A binder for this site on a gammaproteobacterial glycerol dehydratase has to cover greasy leucine and phenylalanine side chains while also satisfying the charges and loop backbone that lie among them. Burying nonpolar surface is favorable, but each polar group that loses its water needs a new partner. The binder here is a nanobody, numbered sequentially along its chain, as is the target. All structures and outcomes below come from a structural model and are plausible predictions that no experiment has checked.

Target: MSELHKPQIEVYWSNLLVTLELLDYVLQGIEEEGVPYHTVQQELPSDATQLSAKAALESSLEVGIGWDNQGNLALHHRRLPDNESLFRADWPHTPESLRLFGSHAARLVKGLPFKFQQP

Starting nanobody: QVQLQESGGGLVQPGGSLRLSCAASGSLFNFISVGWYRQAPGKQRELVAAIIDGGYINYADSVKGRFTISRDNAKNTVYLQMNSLKPEDTAVYYCTALGRRTKDLYWGQGTQVTVSS

Modelled complex:
Amino acid sequence: MSELHKPQIEVYWSNLLVTLELLDYVLQGIEEEGVPYHTVQQELPSDATQLSAKAALESSLEVGIGWDNQGNLALHHRRLPDNESLFRADWPHTPESLRLFGSHAARLVKGLPFKFQQP
Amino acid sequence: QVQLQESGGGLVQPGGSLRLSCAASGSLFNFISVGWYRQAPGKQRELVAAIIDGGYINYADSVKGRFTISRDNAKNTVYLQMNSLKPEDTAVYYCTALGRRTKDLYWGQGTQVTVSS
């Protein structure tokens, strides 16, 4: 079995609204930045902030993504307080916004600036 | 080596305004996130507002529409304009920054804001 200590972003997701196709857009954003990831499907619903905090705690890279049953995404770094997220993106999403979200997680790991997005 | 110096706290009546400043010892571009947390007596620290990479801004729901975060990159300073202050805004306000390279979370010493008649 793979060791749980591999340096990877943890992606915790719930499948009520999130399909494998949608998940893959986020993963493409991470892959394009060259950072490893591991996905965990959650059986019981939690909100995106709780999921991302749990994922970041389990990540040796200290970065977690949560994607909840309402389709909301959260990005967390383990050093931030658990009751909040670094960045959130609420449903609905586009393929491009999902890929951008994945890139934020990877760039957080690498210490690179997030890619530009206008308000 | 990162130093964050808050100023601008004080006593104000309900409905009043205050502007907090946080001067950083280095470039704000060294941080993924800069912003403000607060802690009221007997409560956990909570996010108030933060400016994040990519120009994203987070506000706590309790302050949306009343508080405005901004920054002056030339002065390495972050501001929190607090309008329509309420007694529940009473807290110590901390400037906070998440370091880009080290991922260290830096905290200022805090400045007291008291909203009371």
């Amino acid at each position: 079995m793979s060791e749980l200590h591999k340096p990877q972003i943890e992606v915790y997701w719930s499948n009520l609204l999130v399909t494998l196709e949608l998940l893959d857009y986020v993963l493409q954003g991470i892959e394009e930045e060259g950072v490893p990831y591991h996905t965990v499907q959650q059986e019981l619903p939690s909100d995106a902030t709780q999921l991302s905090a749990k994922a970041a705690l389990e990540s040796s890279l200290e970065v977690g993504i949560g994607w909840d049953n309402q389709g909301n995404l959260a990005l967390h770094h383990r050093r931030l307080p658990d009751n909040e997220s670094l960045f959130r993106a609420d449903w609905p999403h586009t393929p491009e916004s999902l890929r951008l979200f994945g890139s934020h997680a990877a760039r957080l790991v690498k210490g690179l600036p997030f890619k530009f997005q206008q308000p | 080596q990162v130093q964050l110096q808050e100023s601008g706290g004080g006593l104000v009546q309900p409905g009043g305004s205050l502007r907090l400043s946080c001067a950083a010892s280095g470039s704000l571009f060294n941080f993924i996130s800069v912003g403000w947390y607060r802690q009221a007596p007997g409560k956990q620290r909570e996010l108030v507002a933060a400016i994040i990479d990519g120009g994203y801004i987070n506000y706590a729901d309790s302050v949306k529409g009343r508080f405005t975060i901004s920054r002056d990159n030339a002065k390495n300073t972050v501001y929190l304009q607090m309008n329509s202050l309420k007694p529940e805004d009473t807290a110590v306000y901390y400037c906070t920054a998440l370091g880009r390279r080290t991922k260290d979370l830096y905290w200022g010493q805090g400045t007291q804001v008291t909203v009371s008649s």

At the outset, the nanobody's CDR1 meets target L108, its CDR2 lies along target L86, F87 and F114, and its CDR3 reaches target H77, R79 and L80. Framework residues Y37 and L47 sit beside target E84. All changes are in the nanobody, and each mutant is made from and compared with the running best, initially this design.

The first mutant, I52P+K103G, is expected to reduce affinity sharply. I52 in CDR2 had rested against target L86 and F114, while K103 in CDR3 lay against target H77 and hydrogen-bonded to the backbone of target L108. The model cannot place the mutant reliably. Proline restricts the backbone and glycine removes a side chain, so either could be responsible.

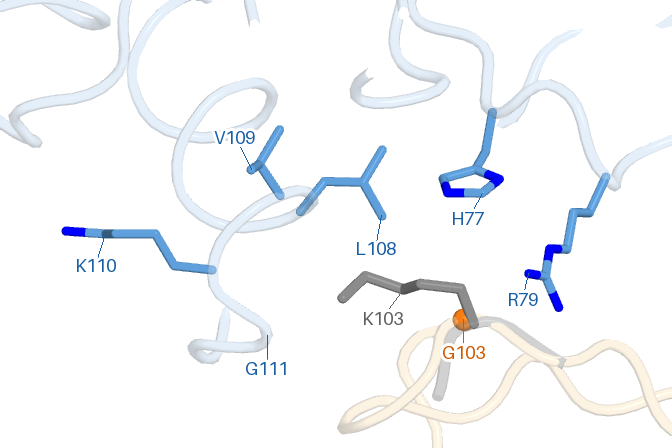
K103G laid onto the earlier pose near target H77, R79 and L108, with the old side chain gray, the new one orange and target residues blue. Here and below, any dashes link polar atoms that lie close in one sampled model; the description keeps to bonds found in a majority of the models.

I32V+T102N is expected to enhance affinity and becomes the running best. In CDR1, I32 reached only target L108, whereas the smaller valine nestles among target L86, L108 and F114. Position 102 grazes target R79 before and after, and the neighboring K103 gains a backbone hydrogen bond to that arginine. A better nonpolar fit is a plausible cause, though neither change is tested alone.

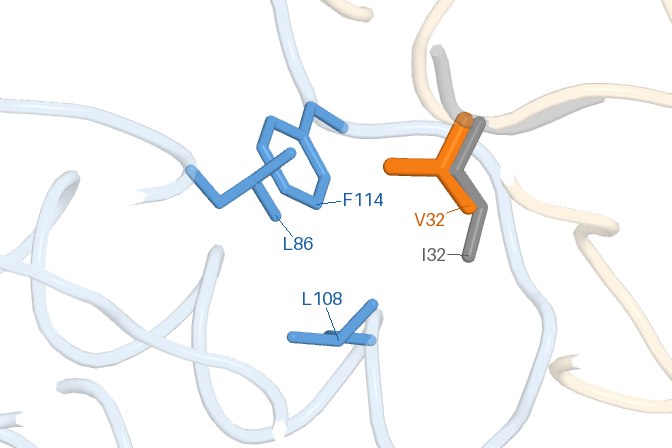
I32V beside target L86, L108 and F114.

With L98I, predicted affinity falls. Both isomers contact target L80 from CDR3, but isoleucine branches closer to the backbone and may shift its surroundings. Nanobody Y37 gains a hydrogen bond to target E84 but leaves P81, L47 loses target E84, and the K103 bond to target R79 disappears.

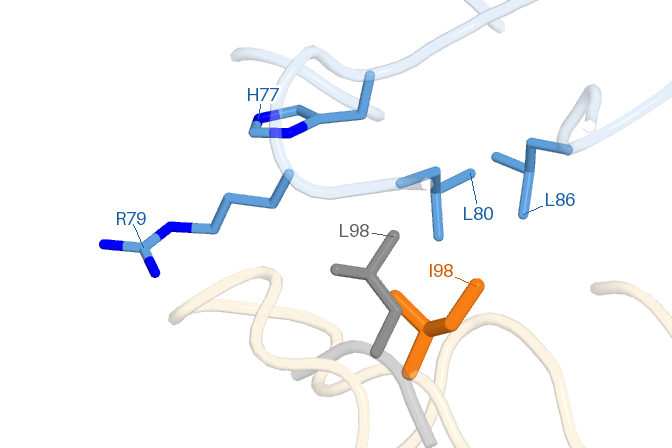
L98I with target H77, R79, L80 and L86.

N102D should leave affinity about where it is. The asparagine only brushed target R79, and the aspartate, despite its complementary charge, finds no lasting partner. Nanobody K103 gives up its bond to target R79 and gains one to the backbone of target V109, perhaps an even exchange. N102 stays.

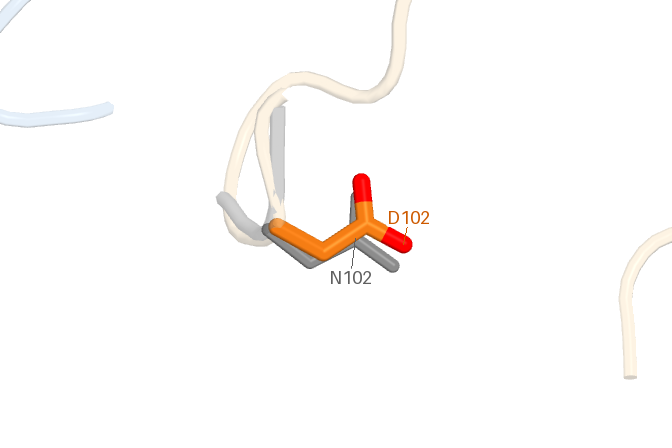
N102D, with no target residue near enough to be drawn.

For G55P, the expectation is essentially unchanged affinity. Proline turns a glancing CDR2 contact with target F116 into a fuller one, while nanobody R100 comes away from target P113. The loop appears to tolerate a rigid residue here without profiting from it, and glycine is retained.

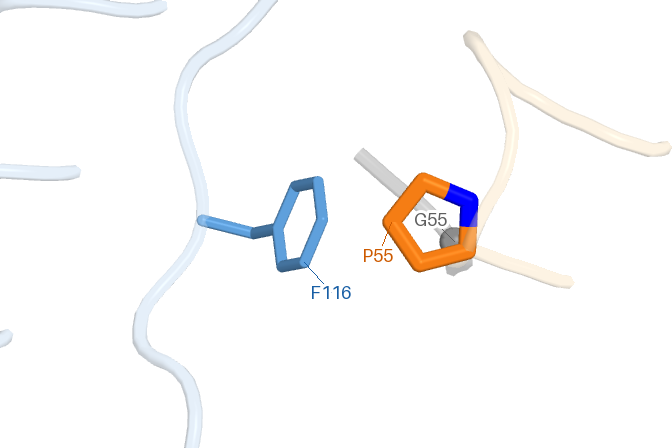
G55P next to target F116.

G54S+L105P is expected to cause a large loss of affinity. G54 in CDR2 had skimmed target F114 through F116, and L105 in CDR3 had leaned on target L80. No dependable complex emerges, so the new contacts are unknown. Proline removes a backbone NH and serine narrows the conformations open to glycine, either of which might distort a loop.

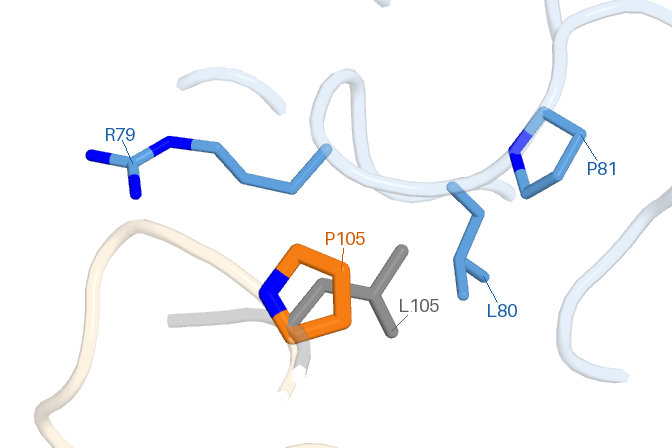
L105P laid onto the earlier pose near target R79, L80 and P81.

G54R+R101H likewise brings a steep predicted drop. The original residues had only slight contact, G54 with target F114 through F116 and CDR3's R101 with target G111. A long, charged arginine may be hard to fit where glycine sat, but the mutant's placement is too uncertain to show this.

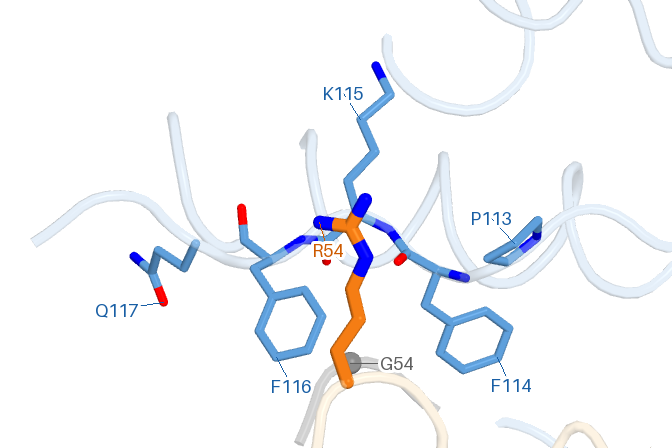
G54R laid onto the earlier pose beside target P113 through Q117.

G55S+Y56L is expected to reduce affinity. In the running best, CDR2's Y56 rests against target F87 and H104 and hydrogen-bonds to the histidine. Leucine keeps F87 and finds target F114 and F116, which S55 also contacts, but it has no hydroxyl and loses H104. Nanobody R100 also leaves target P113. The added nonpolar contact apparently does not make up for these losses.

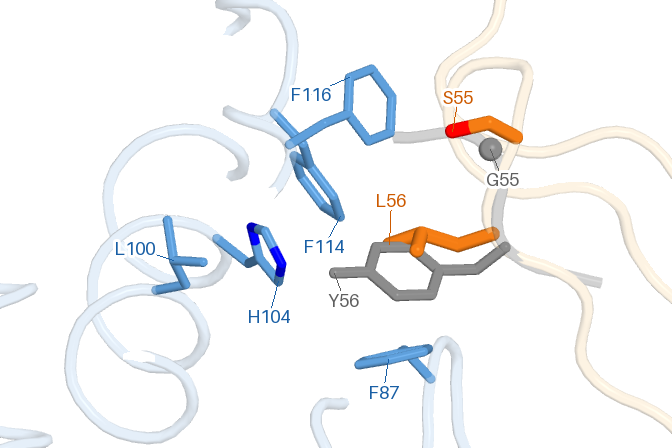
G55S+Y56L among target F87, H104, F114 and F116.

Affinity is expected to fall substantially with G54K+D104G. D104 in CDR3 had formed a salt bridge with target R79, which glycine cannot replace, and K54 merely brushes target P113 and Q117. Nanobody Y56 also loses its hydrogen bond to target H104. The missing ion pair is a likely contributor, although the lysine may share the blame.

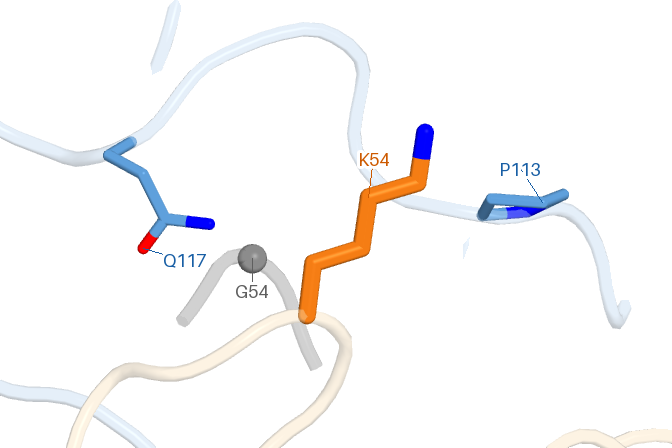
G54K near target P113 and Q117, with the old binder laid onto the new pose.

D53S+G54E lowers the expected affinity. D53 in CDR2 had contacted target F114 and hydrogen-bonded to its backbone. Serine makes no stable contact, but E54 takes over the bond to F114 and also lies against target P113 and F116. Meanwhile nanobody Y56 parts from target H104, suggesting that moving the acid along the loop preserves one interaction at the expense of another.

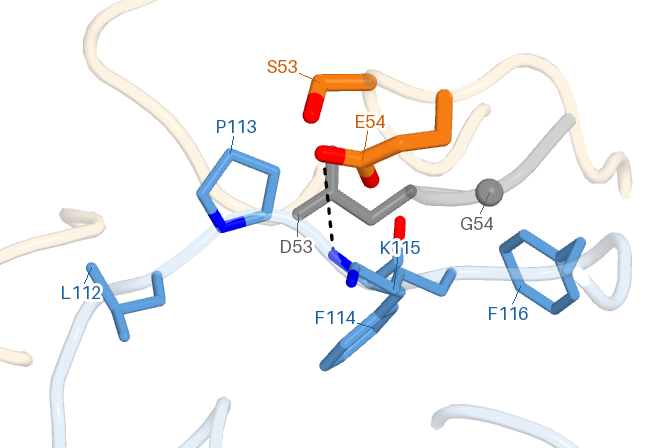
D53S+G54E beside target P113, F114 and F116.

G54I+Y56W is predicted to reduce affinity greatly. It adds bulk to CDR2 both where glycine skirted target F114 through F116 and where tyrosine met target F87 and H104. Crowding is conceivable, but the model settles on no credible arrangement in which to check it.

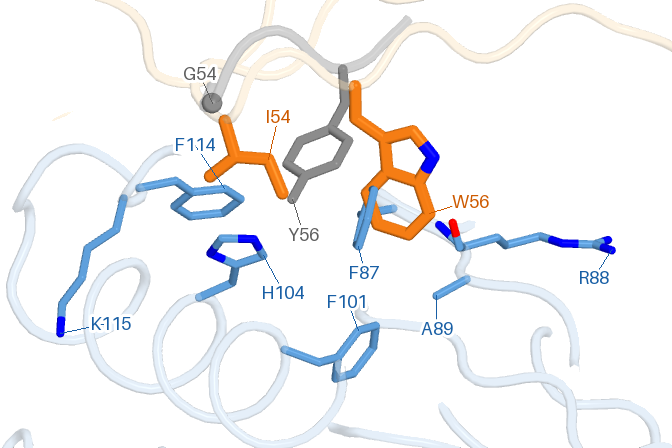
G54I+Y56W laid onto the earlier pose near target F87, H104 and F114.

R101A is expected to make little difference to affinity and is not adopted. The arginine only grazed target G111, and alanine has no persistent contact, while nanobody K103 picks up a hydrogen bond to the backbone of target V109. The long, charged side chain thus seems dispensable.

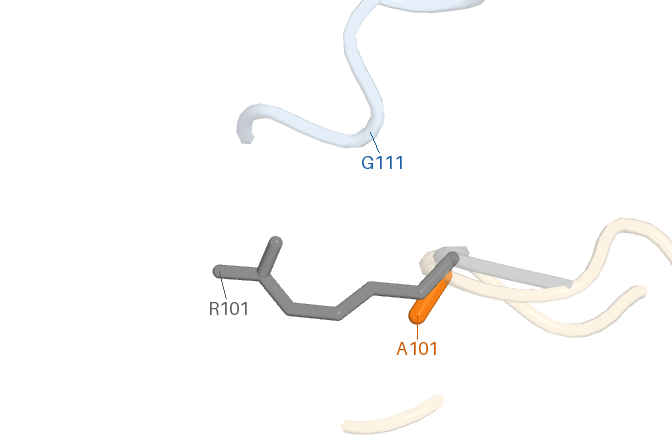
R101A near target G111.

For V32S+Y56W, the model anticipates much weaker binding. Small, polar serine gives up valine's contacts with target L86 and F114 and hardly reaches L108. Tryptophan spreads over target F87, L100, H104, F114 and Q117 and bonds to the backbone of K115, but lacks tyrosine's hydrogen bond to H104. Broad contact at one position evidently need not rescue an interface that loosens elsewhere.

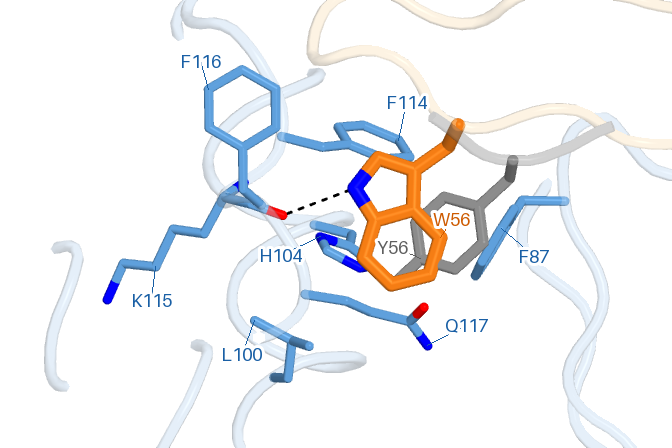
Y56W among target F87, L100, H104, F114, K115 and Q117.

L98F is expected to enhance affinity, and it joins V32 and N102 in the new running best. Phenylalanine keeps leucine's contact with target L80 and extends to target H77, although nanobody K103 loses some contact with target L108. The flat ring probably fills space that neither leucine nor isoleucine covers as well. This single change can be credited with the gain.

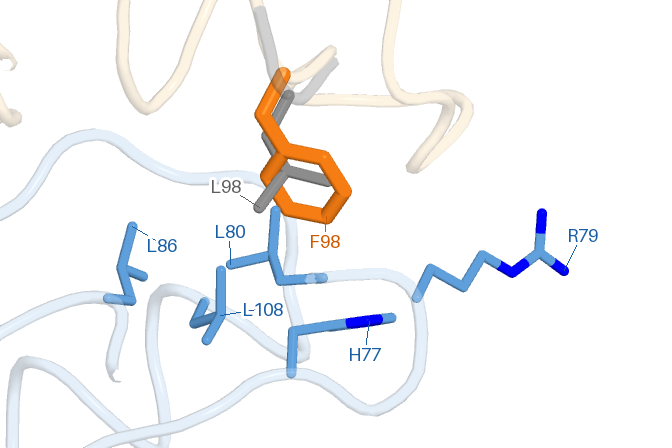
L98F beside target H77 and L80.

S33L leaves predicted affinity roughly level. In CDR1, leucine settles against target L86, which serine scarcely reached, and nanobody D53 and W107 gain contact with target P113 and P81, respectively. These additions do not explain the flat outcome, and serine remains.

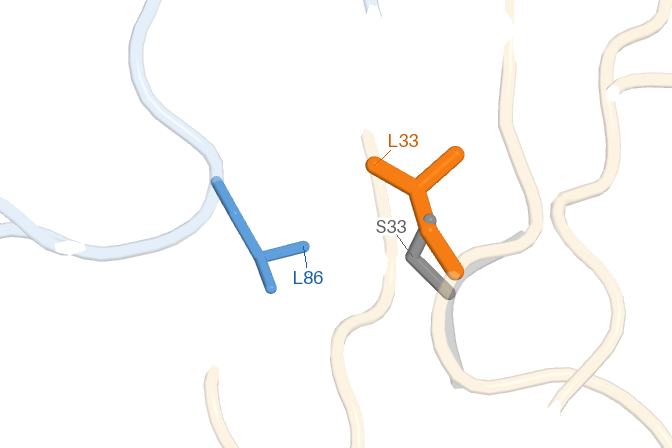
S33L next to target L86.

A large reduction in affinity is expected from V32H+L105V. Histidine keeps target L108 and reaches G111 but abandons L86 and F114. At position 105, the shorter valine lies against target R79 instead of L80. Both changes give up nonpolar partners, so either could account for the decline.

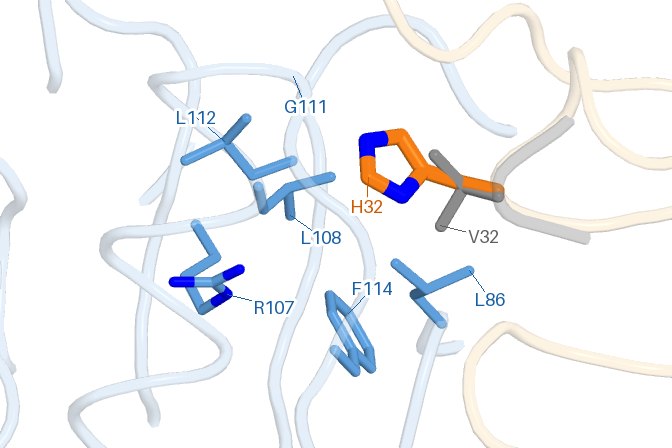
V32H with target L86, L108, G111 and F114.

Y56W on its own is expected to reduce affinity. In the current running best, tyrosine contacts target F87, H104 and Q117 and hydrogen-bonds to the last two. Tryptophan retains only F87, and nanobody V32 loses target F114. The indole apparently cannot reproduce the reach and bonding of the phenol. The larger losses in the earlier tryptophan mutants suggest that G54I and V32S carry costs too, though those were made before L98F.

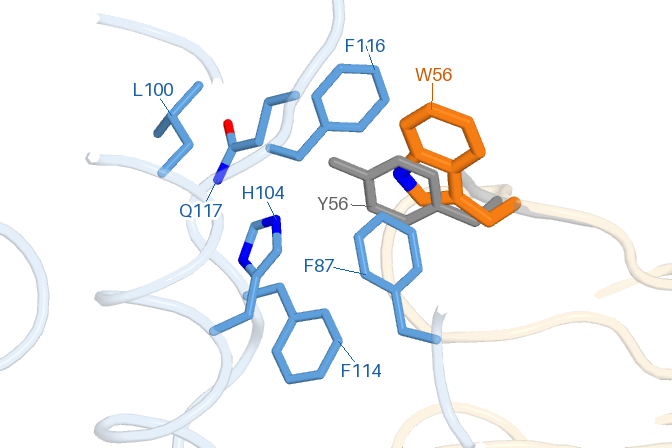
Y56W near target F87, H104 and Q117.

D53N+K103I is expected to weaken binding severely. Asparagine removes the charge from the group bonded to the backbone of target F114. Isoleucine removes the amine from a residue that lay against target H77 and bonded to the backbone of target L108. The mutant has no trustworthy modelled position, so the two effects cannot be separated.

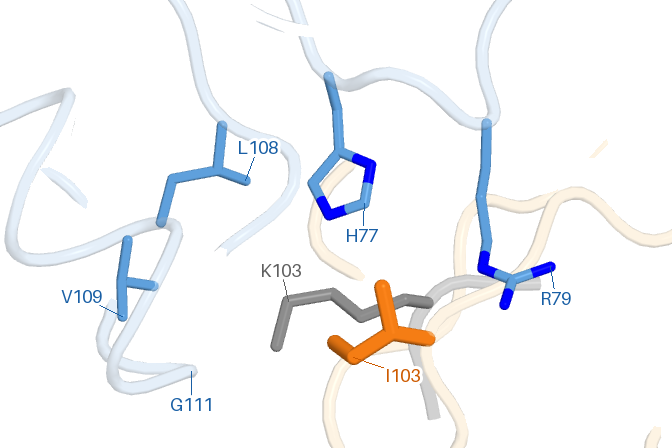
K103I laid onto the earlier pose near target H77, R79 and L108.

The best design overall carries I32V+L98F+T102N. It is expected to have higher affinity than the starting nanobody, and its interface is predicted with moderate confidence.

Final nanobody: QVQLQESGGGLVQPGGSLRLSCAASGSLFNFVSVGWYRQAPGKQRELVAAIIDGGYINYADSVKGRFTISRDNAKNTVYLQMNSLKPEDTAVYYCTAFGRRNKDLYWGQGTQVTVSS

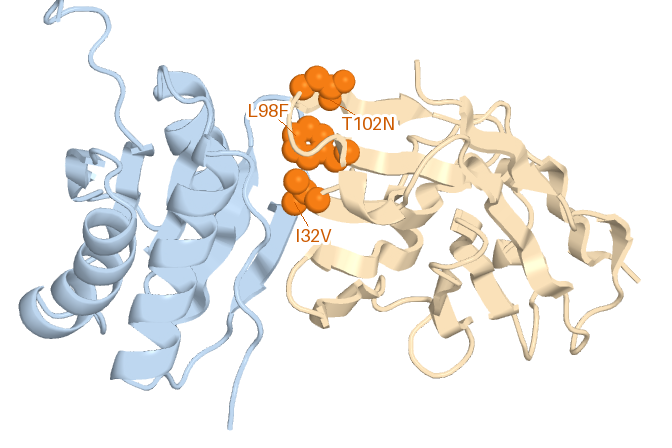
The final complex, with the target pale blue, the nanobody pale orange and the side chains changed from the start as orange spheres.

For this target, the predictions favor nonpolar side chains of the right shape, flanked by well-placed polar groups. The clearest preferences are phenylalanine at nanobody position 98, spanning target H77 and L80, and tyrosine at 56, resting on target F87 and bonding to H104 and Q117. A compact hydrophobic residue such as valine appears to suit position 32, among target L86, L108 and F114.

On the less direct evidence of paired changes, the predictions also favor keeping I52 against target L86, L105 against target L80, D53 at the backbone of target F114, K103 at the backbone of target L108, and D104 paired with target R79. Nanobody Y37, L47 and R100 complete the interface but were not varied, while positions 33, 55, 101 and 102 each tolerate a substitution.

The predictions argue against isoleucine at 98, tryptophan at 56 and, more tentatively, polar residues at 32 and proline at 52 or 105. Every mutant that replaces G54 fares worse, although always alongside a second change, so glycine is the cautious choice there. Extra contact alone is a poor guide to predicted affinity, especially when it displaces an existing hydrogen bond.